# Designing a minibinder for an ArsR family protein

The target is a bacterial regulatory protein of the ArsR family, from Thiotrichales; the sequence may cover just one domain.

Target sequence: MSSITNFLKVISDKNRLIILYVLNKNTLCVCDIQKLISLTQGALSIQLKNLVTTGLLESFKQGKWVFYKLDKNIPKYQLNILNELFKQVDKDEEVQQIISRLEISEICKI

Starting binder, 87 residues: PPPLSPAARRRVLRAALLEYHHYYLQGPPEPEGRGTEDYREARRVLAAMSDEEIEELAANFERDHPELFRRIMRRLAREDRRARRAA

Modelled complex:
């Protein structure tokens, strides 16, 4: 029960949900994520670390850059819940405007 | 010194995570101070996290930088004890 409530608490934050939504379709470095999310560097660092430690994101280094994507080991029930939430985010005009500004940096590609 | 109570431990862990993410992961601050918006926003993010989230973040911090973690925790624990006695 505590793992379920912790998952719900983690995804209830607007910025964390937007991060998860974008990374469902993309592998991005921190610099590209920062372009999408109106957070300062320290606040974003905390949010990304939280998502990694709770098992929703994984990170890896490529060169000197850190990239993020959805964790491949997310429990199926959590992934199902996220996918349902993402269907609602698809309809959110504010979020769609935010992601329409995404321009992946050449240094962050692959 | 005696171990921190659970509530004191959680207060100190949040302060340590704030210091870690604001000062050390971004590099050293300017002499006149740090960007106050980053400090406020990072503190707000940490305040909104559950105790479980904070414990997991702190465990990660300790694993990645054990000497820094111990140094910051020792100082902040002393400051918390002094603040509690003054209150």
């Amino acid at each position: 029960m505590s793992s379920i409530t912790n998952f719900l608490k983690v995804i209830s934050d607007k910025n964390r949900l937007i991060i998860l939504y974008v990374l469902n379709k993309n592998t991005l470095c921190v610099c590209d994520i920062q372009k999408l999310i109106s957070l300062t560097q320290g606040a974003l660092s905390i949010q990304l670390k939280n998502l990694v430690t709770t098992g929703l994101l994984e990170s890896f280094k490529q060169g000197k850059w850190v990239f993020y994507k959805l964790d491949k080991n997310i429990p199926k029930y959590q992934l199902n819940i996220l996918n349902e939430l993402f269907k609602q985010v698809d309809k959110d005009e504010e979020v769609q405007q935010i992601i329409s500004r995404l321009e992946i940096s050449e240094i962050c590609k692959i | 010194p005696p171990p921190l109570s659970p509530a004191a431990r959680r207060r100190v862990l949040r302060a340590a995570l704030l210091e870690y993410h604001h000062y050390y992961l971004q590099g050293p601050p300017e002499p006149e101070g740090r960007g106050t918006e980053d400090y406020r926003e990072a503190r707000r993010v940490l305040a909104a996290m559950s105790d479980e989230e904070i414990e997991e973040l702190a465990a990660n911090f300790e694993r990645d930088h054990p000497e820094l973690f111990r140094r910051i925790m020792r100082r902040l624990a002393r400051e918390d004890r002094r603040a509690r006695r003054a209150a």

The site is mostly helical. It includes the target's N6, V10 and R16, a loop carrying L39 and T40, and the helical stretch that follows, where hydrophobic I46 sits among polar neighbors. All structures and outcomes here are computed rather than measured, so read every effect on binding as a prediction.

## H21F and L57M

In binder helix 1, H21 hydrogen-bonds to target S45 and rests against S45, I46 and K49. In helix 3, L57 touches target K49 and N50. Is H21F with L57M an upgrade over the start?

No, it is a predicted downgrade. The design has no reliable pose, so its contacts cannot explain the loss.

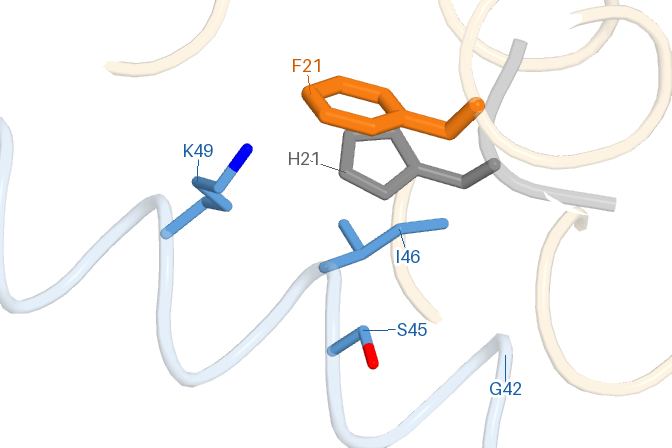
H21F beside target S45, I46 and K49, with the old side chain gray, the new one orange and target residues blue. Dashes in these pictures mark polar contacts in a single prediction; the text follows the consensus of the predictions, so the two can differ.

## H21F

H21F alone trades the histidine bonded to target S45 for a nonpolar ring. Where does this design land relative to the start?

Below it in predicted binding, again with an uncertain pose. Phenylalanine cannot make the hydrogen bond, which may be costly in this sequence.

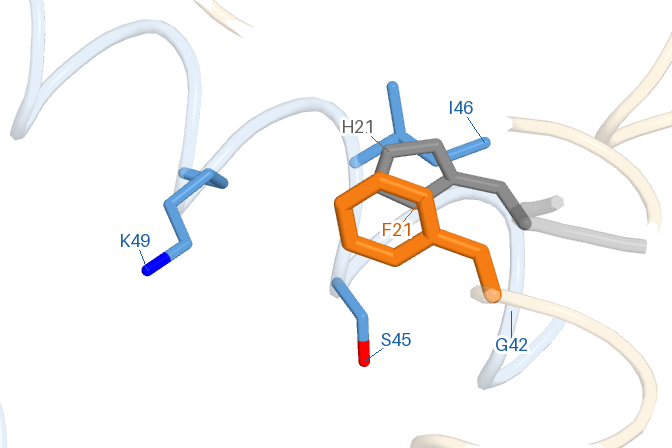
H21F near target G42, S45, I46 and K49.

## D38E

In binder helix 2, D38 lies against target T40 and hydrogen-bonds to it and to the G42 backbone. In which direction does the longer side chain of D38E push binding?

Sharply downward, in the prediction, and no dependable pose emerges. Since the charge is unchanged, side-chain length probably matters.

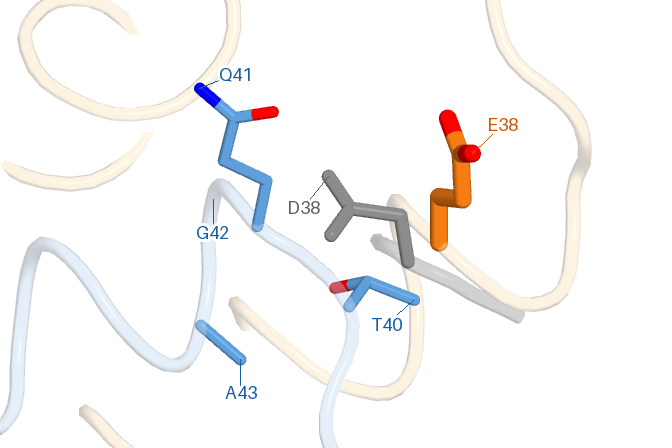
D38E beside target T40, Q41, G42 and A43.

## N60Y

N60, in binder helix 3, touches target T53. Is the aromatic ring of N60Y an upgrade?

No, it is a large predicted downgrade. The binder cannot be placed with confidence, which leaves the cause open.

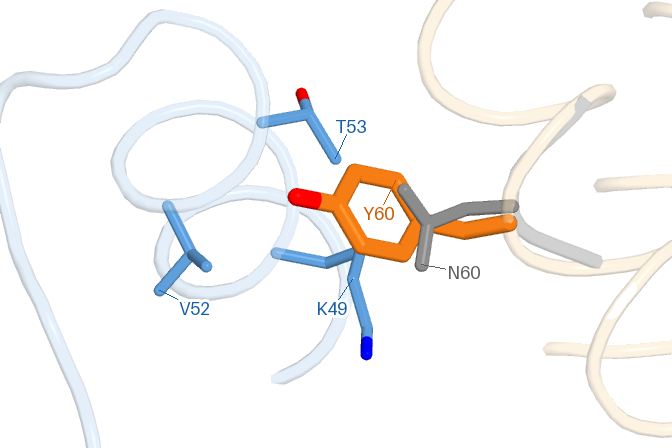
N60Y laid onto the earlier design's pose, near target K49, V52 and T53.

## D38N

D38N keeps the size but removes the charge of the binder residue bonded to target T40 and G42. Where does this design land?

Far below the start in predicted binding. Its pose is unresolved, but a charged carboxylate plausibly accepts these hydrogen bonds better than a neutral amide does.

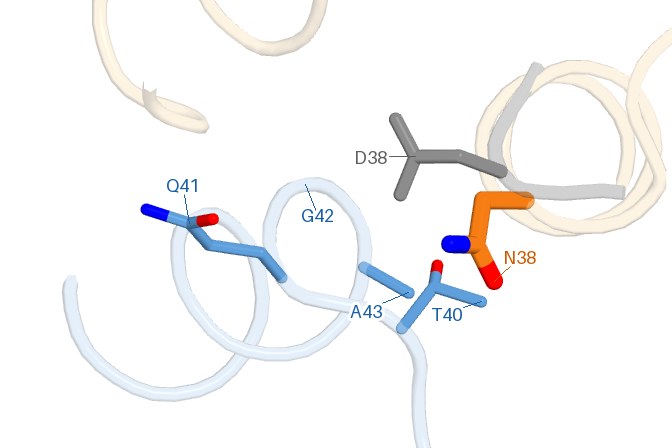
D38N laid onto the earlier design's pose, near target T40 and G42.

## E56M

E56, in binder helix 3, only grazes target T53 and T54. In which direction does E56M push binding?

Strongly upward, in the prediction. M56 settles against target T54, where a flexible nonpolar chain likely suits the threonine's methyl group better than a carboxylate does. E56M is carried forward.

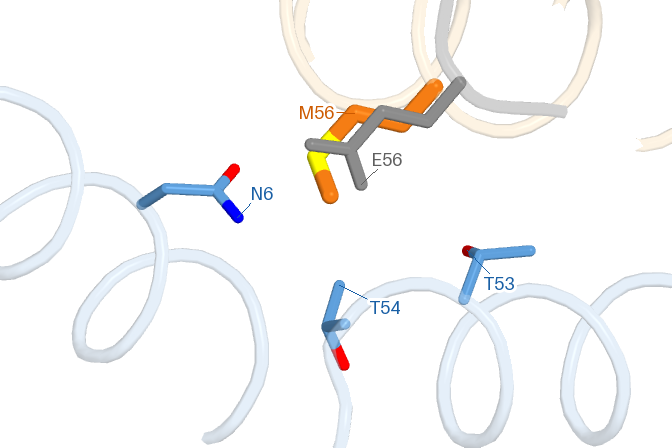
E56M near target N6, T53 and T54.

## E41K and E52D

Binder E41, in helix 2, touches target L39 and A43, while binder E52, in helix 3, touches target N6. E41K reverses a charge and E52D shortens an acid. Is the pair an upgrade over the best design so far?

No, it is a steep computed downgrade, with no trustworthy pose. Neither change can be singled out.

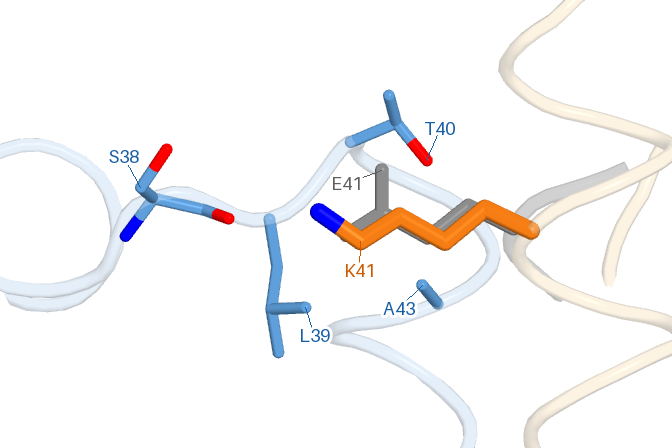
E41K laid onto the earlier design's pose, near target L39, T40 and A43.

## H21F and N60W

With M56 in place, H21F replaces the histidine beside target S45, I46 and K49, and N60W replaces the asparagine against target T53. Where does this pair land relative to the best design so far?

Above it in predicted binding, and both changes are carried forward. F21 keeps the histidine's packing partners without its hydrogen bond, and W60 spans target K49 and T53. Elsewhere, binder L25 reaches target Q41, and binder E41 bonds to the target's T40 backbone. Binder D38 loses a bond to the target's Q41 backbone, while binder M49 and L57 leave target I46 and N50, respectively.

The rings may cooperate in covering the hydrocarbon stem of target K49. Since H21F and the aromatic N60Y each fare poorly in the starting sequence, the benefit appears to depend on context, and neither change earns sole credit.

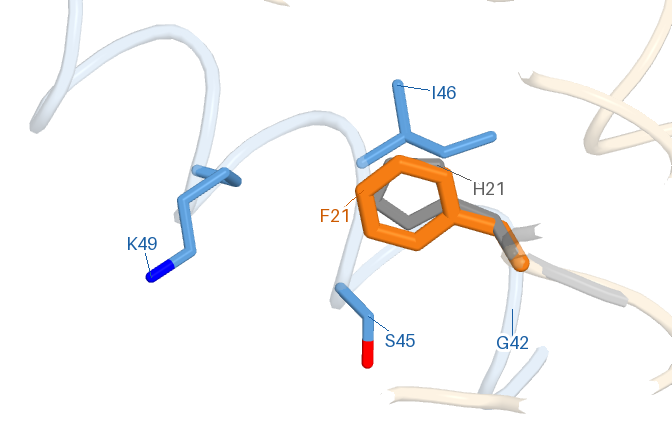
H21F beside target G42, S45, I46 and K49.

## D38E alongside F21, M56 and W60

Binder D38 still hydrogen-bonds to target T40 and the G42 backbone. In which direction does D38E push binding in this setting?

Downward, as modeled. E38 touches target T40 but loses the hydrogen bonds, and binder M56 slips off target T53. The extra methylene probably carries the carboxylate past its partners.

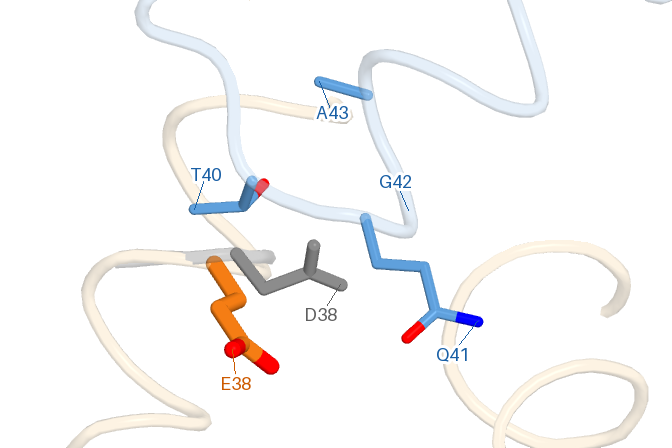
D38E near target T40 and G42.

## D38L

D38L puts a nonpolar side chain of similar shape where aspartate bonds to target T40 and G42. Is it an upgrade?

No, it is a major predicted downgrade. L38 meets target T40 without hydrogen bonding. Binder Q26 picks up target G42, and binder L25 loses target Q41. Shape alone appears insufficient at this polar spot.

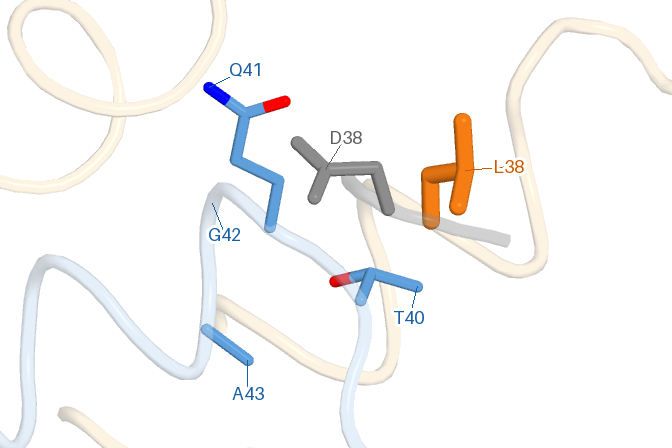
D38L beside target T40, Q41 and G42.

## E41K and L46V

Binder E41 now lies against target L39 and T40, hydrogen-bonding to the threonine's side chain and backbone. Binder L46, also in helix 2, touches target I46. Where does E41K with L46V land?

Far below the best design so far in predicted binding, with no clear pose. Lysine cannot replace glutamate as a hydrogen-bond acceptor, and valine may fall short of target I46, but either explanation is conjecture.

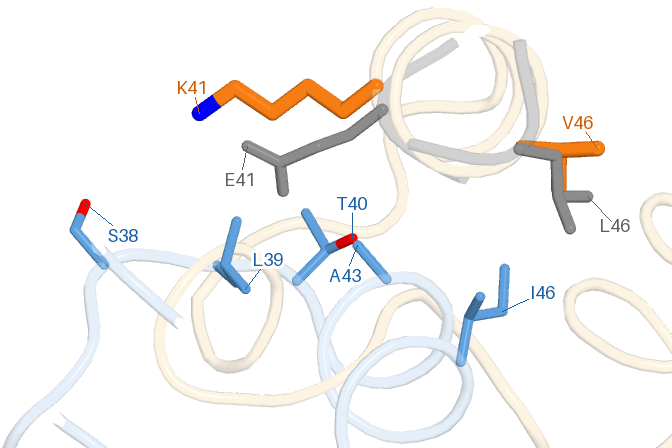
E41K and L46V laid onto the earlier design's pose, near target L39, T40 and I46.

## M56L and W60N

Binder M56 covers target T53 and T54, and binder W60 covers target K49 and T53. M56L introduces a branched chain, while W60N restores asparagine. In which direction do they push binding?

Steeply downward, in the prediction. L56 merely brushes target N6, T53 and T54, and N60 retains only target T53. Binder V45 gains target A43, while binder L25 loses target Q41. Thinner packing along binder helix 3 is the likely cost, though each change's share is unknown.

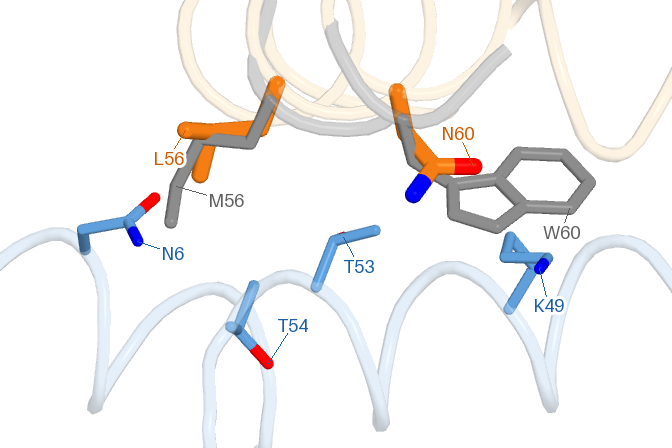
M56L and W60N near target K49, T53 and T54.

## E41I

E41I places a hydrophobic side chain where glutamate touches target L39 and bonds to T40. Is it an upgrade?

No, the computed downgrade is large. I41 rests on target A43 instead of the loop. Binder M49 regains target I46, and binder L25 leaves target Q41. This single change suggests that glutamate's polar hold on the loop matters.

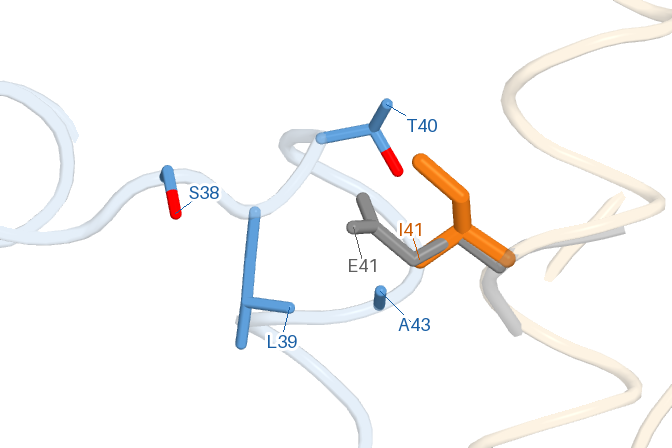
E41I near target L39, T40 and A43.

## L25K

L25, in a binder loop, leans on target Q41. Where does L25K land relative to the best design so far?

On par in predicted binding, so leucine stays. K25 makes no lasting target contact, and binder M56 loses target T53. The leucine's contact seems to contribute little.

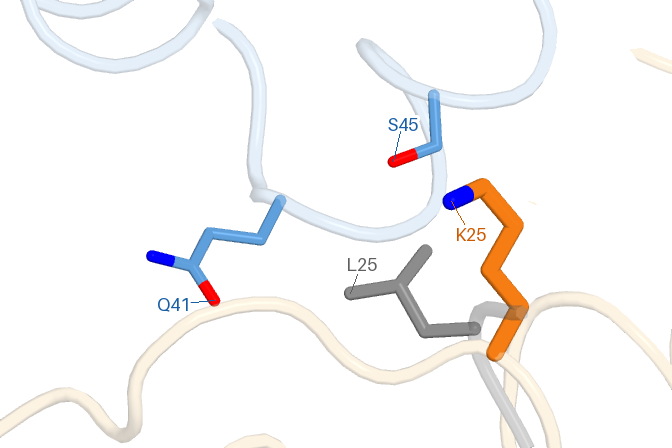
L25K near target Q41 and S45.

## M49Q and L57E

Binder M49, in a loop, touches target N50, and binder L57 touches target K49. M49Q and L57E make both positions polar. In which direction do they push binding?

Far downward, as modeled, and the binder adopts a different pose. Its Q49 and E57 hydrogen-bond to target T40, with E57 also pressing against that residue and bonding to its backbone. The nonpolar residues may help maintain the earlier arrangement, though their roles are not separated here.

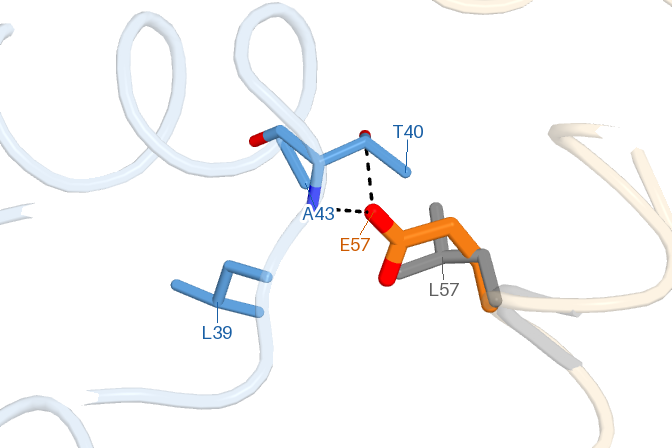
L57E near target L39, T40 and A43, with the old binder laid onto the new pose.

## M56H

M56H puts a polar ring where methionine lies across target T53 and T54. Is it an upgrade?

No, it is a predicted downgrade. H56 only skims target N6 and T53. Like glutamate and leucine, histidine seems unable to match methionine's flexible fit against target T54.

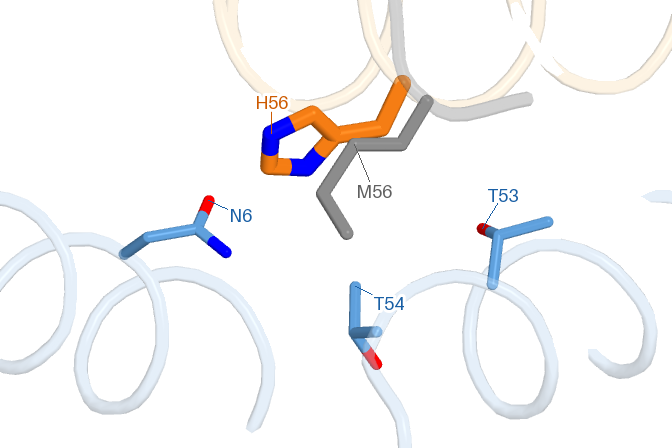
M56H near target N6, T53 and T54.

## What this target wants from a binder

The best design overall carries H21F, E56M and N60W. It is predicted to bind far better than the start, and its interface is modeled with confidence.

Final sequence: PPPLSPAARRRVLRAALLEYFHYYLQGPPEPEGRGTEDYREARRVLAAMSDEEIEMLAAWFERDHPELFRRIMRRLAREDRRARRAA

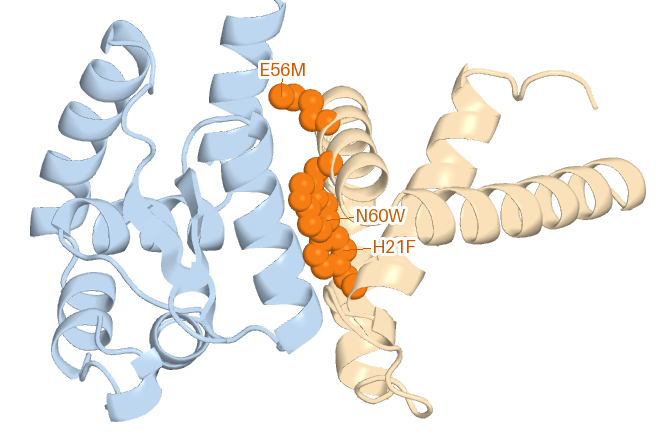
The final complex, with the target pale blue, the binder pale orange and the side chains changed by H21F, E56M and N60W as orange spheres.

The predictions favor acidic binder residues around target T40. Binder position 38 prefers aspartate, apparently for both length and charge, and position 41 prefers a hydrogen-bonding glutamate.

Along the target helix, they favor flexible, nonpolar methionine at binder position 56 and, in its presence, the aromatic pair F21 and W60. The final model also retains binder V45 and L46 against target I46, binder E52 against target N6, and binder E53 in a salt bridge with target R16 and a hydrogen bond with N50. None of these retained residues is tested alone. Binder position 25 tolerates leucine or lysine.

The predictions argue against lengthening or neutralizing binder D38, making E41 hydrophobic, placing glutamate or histidine at 56, and making M49 and L57 polar together. Designs with lysine at binder position 41 also fare poorly, though always alongside another change. Aromatic residues at binder positions 21 and 60 are best judged together, because a change disfavored alone can belong to a favored combination.